# Reshaping a minibinder for molybdopterin synthase

The target is the catalytic subunit of a bacterial molybdopterin synthase: MEHITDQVLDPEVLKRETENPTCGALVVFEGTVRNHHRGRQVQRMEYTAYKPLAERVLQELEEETKQRFGVVECRIVHRIGELAIGEASVVIVVRSAHRGDAFDAAEWAIDTLKQRVPIWKNDFYTDGTRAYQDGVPLSACGSGEHDSTASDSASSRGS

The starting design is a 93-residue minibinder: SPQEIPIEKFEEVAKALEEEGFSTQQAQRAVMAGPELQELMKNASDEQIKRFIRESFHGVGKERLLKMAKVLAKQFGPSEEYVEKLKKIIESL

The site has two main parts. One runs from target Thr48 to Arg56, where a strand leads into a helix. The other includes target Pro118, Trp120, Arg130 and Tyr132. The binder meets them mainly with its N-terminal loop and first two helices.

All structures and effects on binding here are computed predictions, not measurements. Each mutant is built on the running best, which begins as the starting design.

## 1. I5V

With I5V, the binder is predicted to bind the target less tightly. Binder Ile5, in the N-terminal loop, makes a backbone hydrogen bond to target Tyr50. Valine keeps that bond, so this contact doesn't explain the loss, though the binder does sit differently. Ile5 stays.

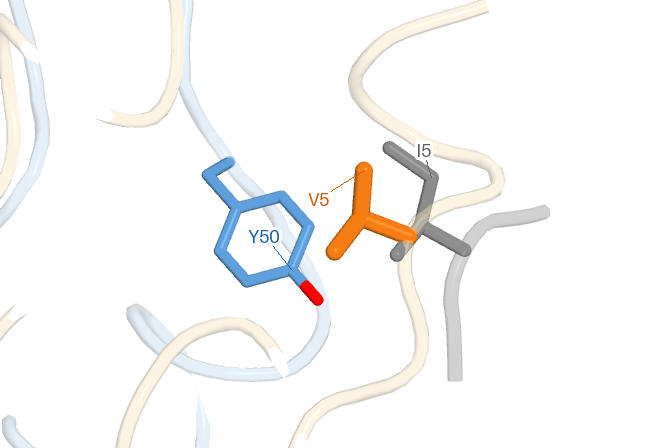
I5V beside target Tyr50, with the old side chain in gray, the new one in orange and target residues in blue. Throughout, dashed lines are the polar contacts of just the one model drawn; a bond that most other predictions lack is treated as absent in the text.

## 2. I7F and E11F

The I7F/E11F variant is expected to bind far less avidly than the running best. In helix 1, binder Ile7 rests against target Pro52 and Leu53, while Glu11 touches Leu53 and forms a salt bridge with target Arg56. The mutant has no reliable placement on the target. Added bulk or the lost charge could be responsible, and both mutations are dropped.

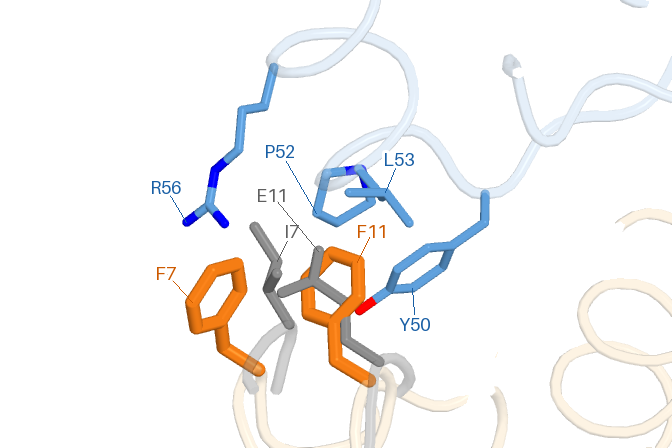
I7F and E11F laid onto the earlier pose, near target Pro52, Leu53 and Arg56.

## 3. Q3N and R51Q

The Q3N/R51Q variant's affinity is estimated to be close to that of the running best. Binder Gln3 hydrogen-bonds to the backbone of target Ala49 and Lys51 and touches Tyr50. As the binder shifts, the shorter asparagine keeps only the Lys51 bond but leans against Lys51 and Pro52, perhaps an even trade. Binder position 51, in helix 3, makes no consistent contact either way. Neither mutation is kept.

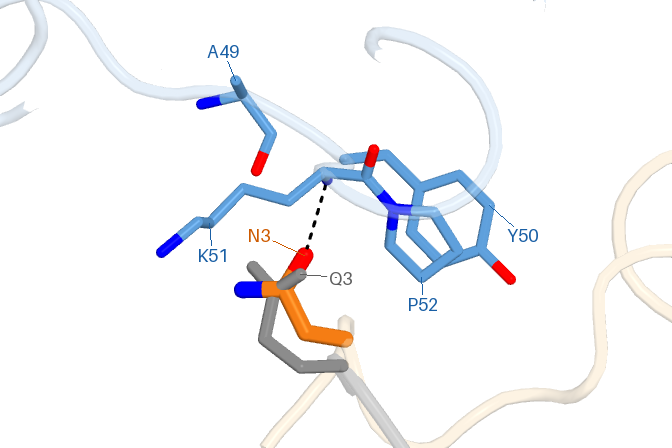
Q3N beside target Ala49, Tyr50, Lys51 and Pro52.

## 4. I7L

Given I7L, the binder is predicted to perform like the running best. Leucine preserves the contacts with target Pro52 and Leu53, and adds both packing and a backbone hydrogen bond with Tyr50. Either aliphatic side chain seems to suit this nonpolar patch, and Ile7 stays.

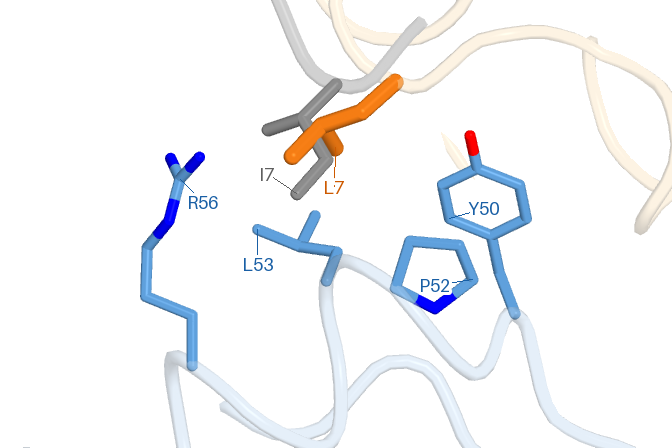
I7L among target Tyr50, Pro52, Leu53 and Arg56.

## 5. E55N

With E55N, the modelled binder holds the target about as tightly. Binder Glu55, in helix 3, forms a salt bridge with target Arg130. Neutral asparagine gives that up and only grazes target Tyr132, while binder Ile7 loses touch with target Leu53. The bridge apparently adds little, as is common for exposed charge pairs. The mutation is not kept.

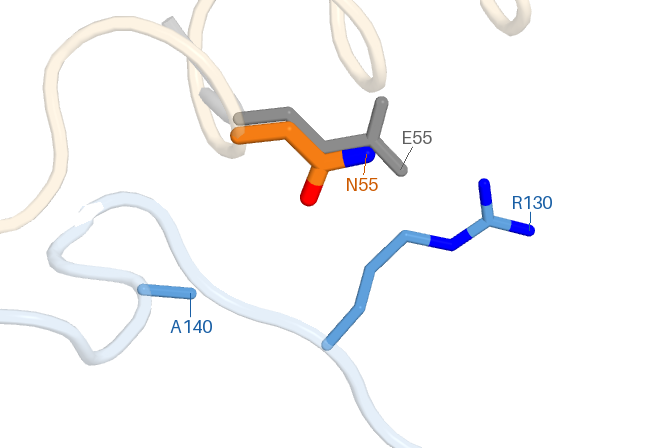
E55N near target Arg130 and Ala140.

## 6. H58P

The H58P variant is predicted to bind more avidly than the running best. Binder His58, in a loop, only brushes target Ala131, Ser139 and Ala140, whereas proline settles against target Gly135. The binder repositions, with its Glu55 now lying against target Arg130 and its Gln3 leaving target Tyr50. Proline restricts the backbone, so a stiffer loop may help too. This becomes the running best.

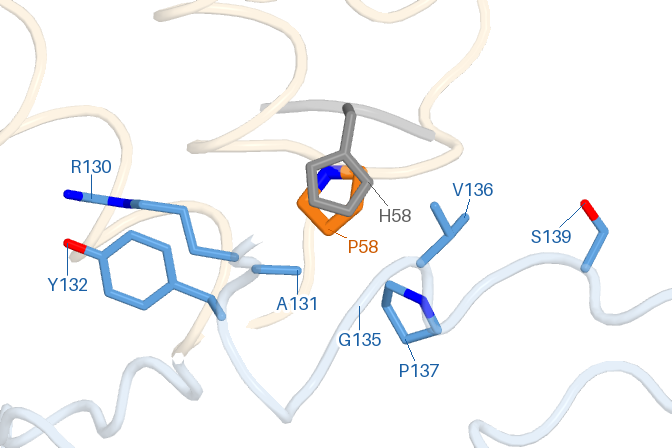
H58P near target Ala131, Tyr132, Gly135 and Ser139.

## 7. Q3W

The Q3W variant's affinity is estimated to be far lower than that of the running best. Binder Gln3 hydrogen-bonds to the backbone of target Ala49 and Lys51, and with tryptophan there is no trustworthy model of the complex. Since asparagine was tolerated alongside R51Q, this spot probably prefers a slim amide to a large ring. Gln3 stays.

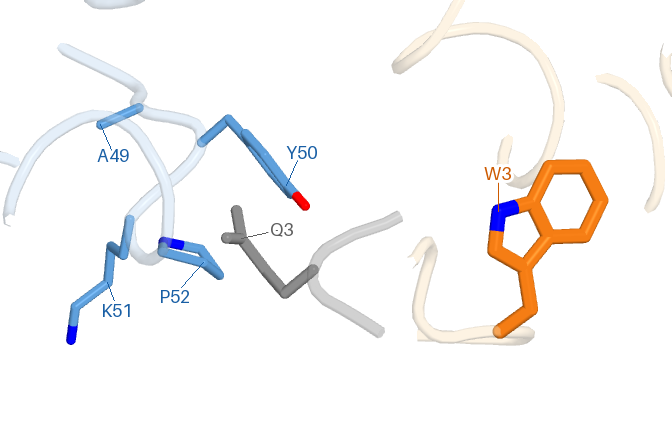
Q3W laid onto the earlier pose, beside target Ala49, Tyr50, Lys51 and Pro52.

## 8. E11I and Q28W

Carrying E11I and Q28W, the binder is predicted to fall far short of the running best. Binder Glu11 is by now only in light contact with target Leu53 and Arg56, while Gln28, in helix 2, lies against target Trp120. The mutant cannot be placed with confidence. Crowding at position 28 is plausible, but the two effects can't be separated. Both are dropped.

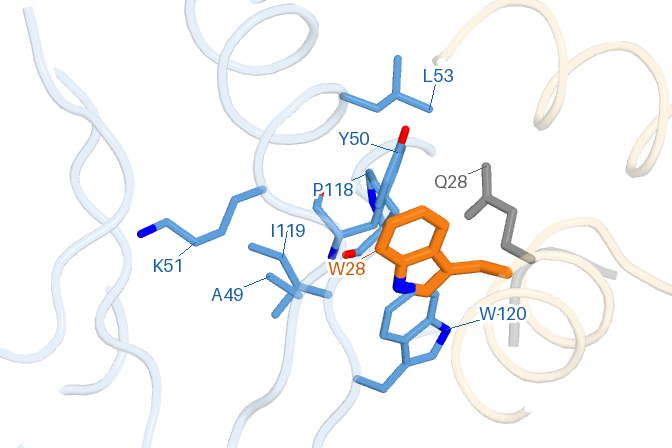
Q28W laid onto the earlier pose, near target Leu53, Pro118 and Trp120.

## 9. Q28I

With Q28I, the binder is expected to bind far less tightly. Where binder Gln28 met target Trp120, isoleucine leaves no dependable binding arrangement. It branches right beside the backbone, which may fit poorly in a space that accepts glutamine's flexible chain. The mutation is discarded.

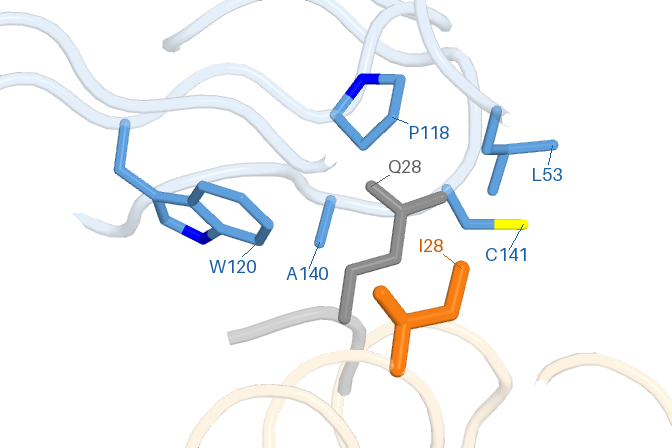
Q28I near target Leu53, Pro118 and Trp120.

## 10. Q28M

The Q28M variant is predicted to bind less avidly than the running best. Unbranched methionine keeps the contact with target Trp120 and adds Pro118. Binder Gln3 and Glu11 regain contact with target Tyr50 and Leu53 respectively, while binder Ile7 loses Tyr50. These exchanges don't clearly explain the decline, and the mutation is not adopted here.

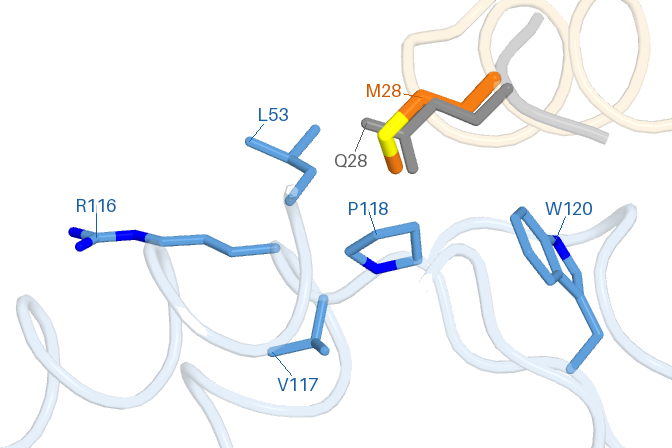
Q28M near target Arg116, Pro118 and Trp120.

## 11. M32Y

The M32Y variant's affinity is estimated to be higher than that of the running best. Binder Met32, in helix 2, touches target Tyr50 and Trp120. Tyrosine holds both and also reaches target Ala49, and its broad ring plausibly suits these aromatic neighbors.

Binder Gln25 and Gln28 gain hydrogen bonds to the backbone of target Lys114 and Arg116 respectively, although Gln28 leaves Trp120. In helix 1, Glu11 gains contact with target Leu53 and Ile7 loses target Tyr50. M32Y joins H58P in the running best.

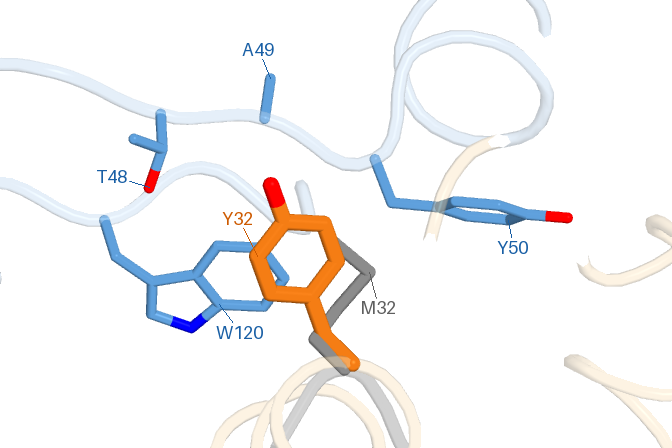
M32Y near target Thr48, Ala49, Tyr50 and Trp120, with the old binder laid onto the new pose.

## 12. Q28M and Q75E

Given Q28M and Q75E, the binder is predicted to outperform the running best. Binder Met28 keeps glutamine's contact with target Pro118 but loses the hydrogen bond to Arg116, and the binder's position changes. Binder residue 75, in helix 4, has no lasting target contact before or after.

Q28M alone was unfavorable before Tyr32 arrived. The difference could come from that new neighbor, from Glu75 or from both. The pair is carried forward.

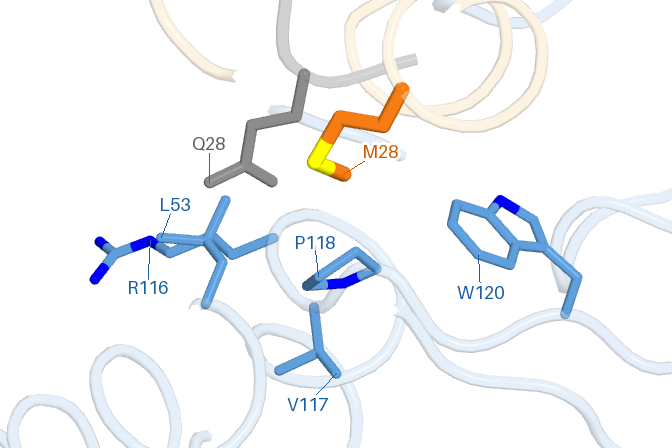
Q28M near target Leu53, Arg116, Pro118 and Trp120.

## 13. I5L

With I5L, the binder is predicted to bind far less tightly. Binder Ile5 supplies a backbone hydrogen bond to target Tyr50, and the leucine mutant finds no convincing placement. Valine also fared worse, so isoleucine's particular shape may help position this loop. Ile5 is retained.

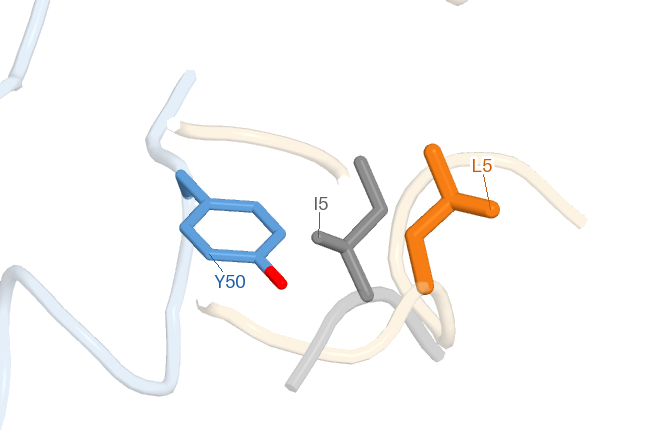
I5L beside target Tyr50.

## 14. K85R

The K85R variant is expected to bind about as well as the running best. Binder position 85, in helix 5, makes no regular target contact with either side chain. The binder moves, but the swap preserves the positive charge and seems to matter little. Lys85 stays.

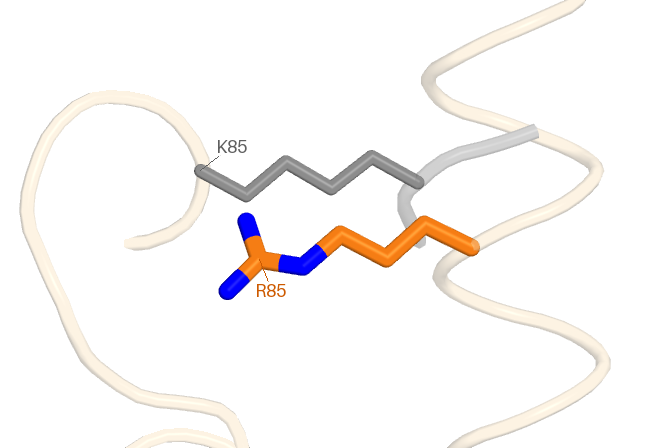
K85R, with no target residue close enough to be drawn.

## 15. Y32N

The Y32N variant's affinity is estimated to be far lower than that of the running best. Binder Tyr32 spans target Ala49, Tyr50 and Trp120, and with asparagine the modelled complex becomes unreliable. A small polar side chain probably cannot cover the surface that methionine and tyrosine both reach. Tyr32 remains.

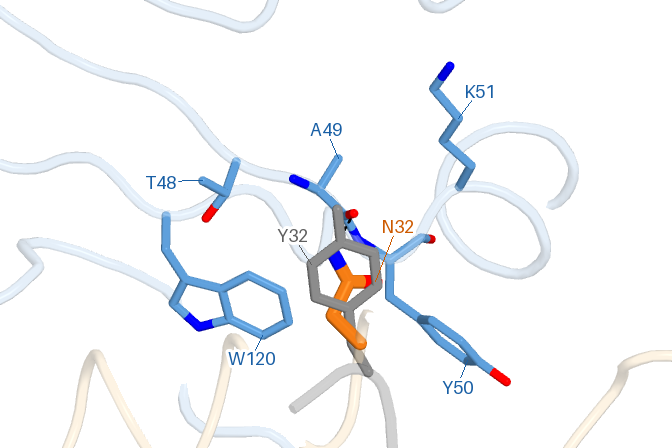
Y32N near target Ala49, Tyr50 and Trp120.

## 16. S23Q and R29Y

Carrying S23Q and R29Y, the binder is predicted to do better than the running best. Binder Ser23, in a loop, has no stable target contact, and glutamine just skims target Leu138 and Cys141. In helix 2, Arg29 lies against target Trp120 and Asp134, whereas tyrosine meets Trp120 and Tyr132.

The binder resettles, its Gln25 adding a backbone hydrogen bond to target Trp120 and its Tyr32 reaching target Thr48. A ring beside two aromatics is an appealing explanation, but neither mutation is tested alone. Both are kept.

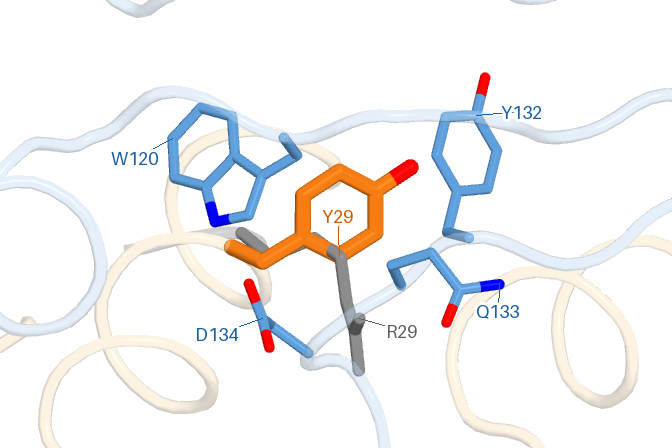
R29Y near target Trp120, Tyr132 and Asp134.

## 17. F10Q

With F10Q, the binder is expected to bind far less tightly. Binder Phe10, in helix 1, nestles against target Tyr50 and Leu53. Glutamine yields no credible complex, probably because a polar amide replaces that hydrophobic packing poorly. The mutation is dropped.

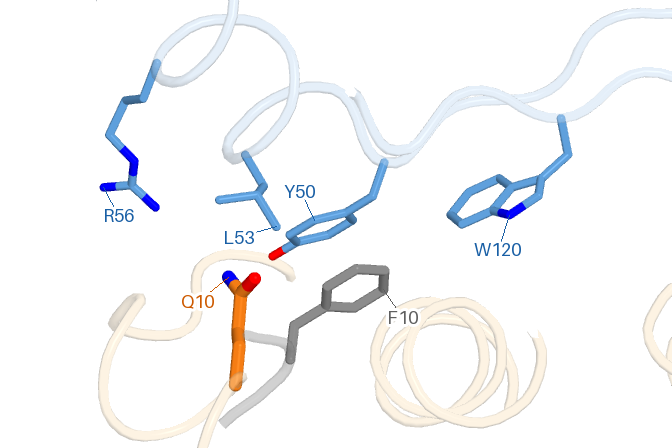
F10Q near target Tyr50, Leu53, Arg56 and Trp120.

## What this target wants

The overall best is mutant 16, which carries S23Q, Q28M, R29Y, M32Y, H58P and Q75E. Its modelled interface is confident, and it is predicted to bind far better than the starting design.

Its sequence is: SPQEIPIEKFEEVAKALEEEGFQTQQAMYAVYAGPELQELMKNASDEQIKRFIRESFPGVGKERLLKMAKVLAKEFGPSEEYVEKLKKIIESL

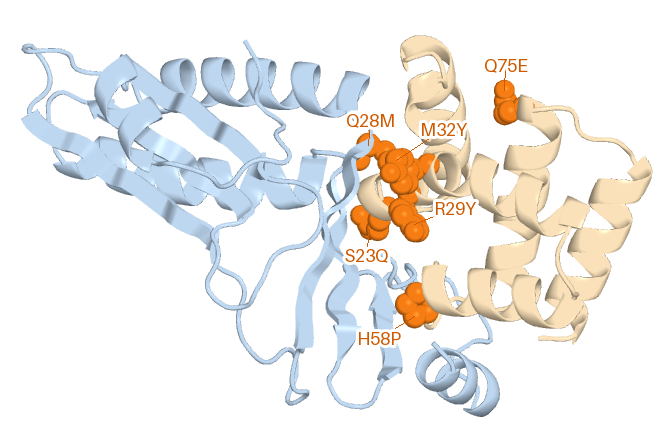
The final complex, with the target in pale blue, the binder in pale orange and side chains that differ from the start as orange spheres.

The predictions favor hydrophobic cover over target Tyr50, Leu53 and Trp120. On the binder, that means isoleucine or leucine at 7, phenylalanine at 10 and tyrosine at 32. Binder Tyr29 and Met28 extend the cover to target Tyr132 and Pro118, though each helped only as part of a pair. Proline is favored in the binder's loop at 58.

Hydrogen bonds complete the modelled interface. Binder Gln3 bonds to the backbone of target Ala49 and Lys51, Ile5 to target Tyr50, and Gln25 to target Lys114, Val117 and Trp120. The salt bridge from binder Glu55 to target Arg130 looks dispensable, while the one from binder Glu11 to target Arg56 is never tested alone.

The predictions argue against tryptophan at binder position 3, valine or leucine at 5, isoleucine at 28, glutamine at 10 and asparagine at 32. They also disfavor both double mutants that replace Glu11 while adding a large ring at 7 or 28.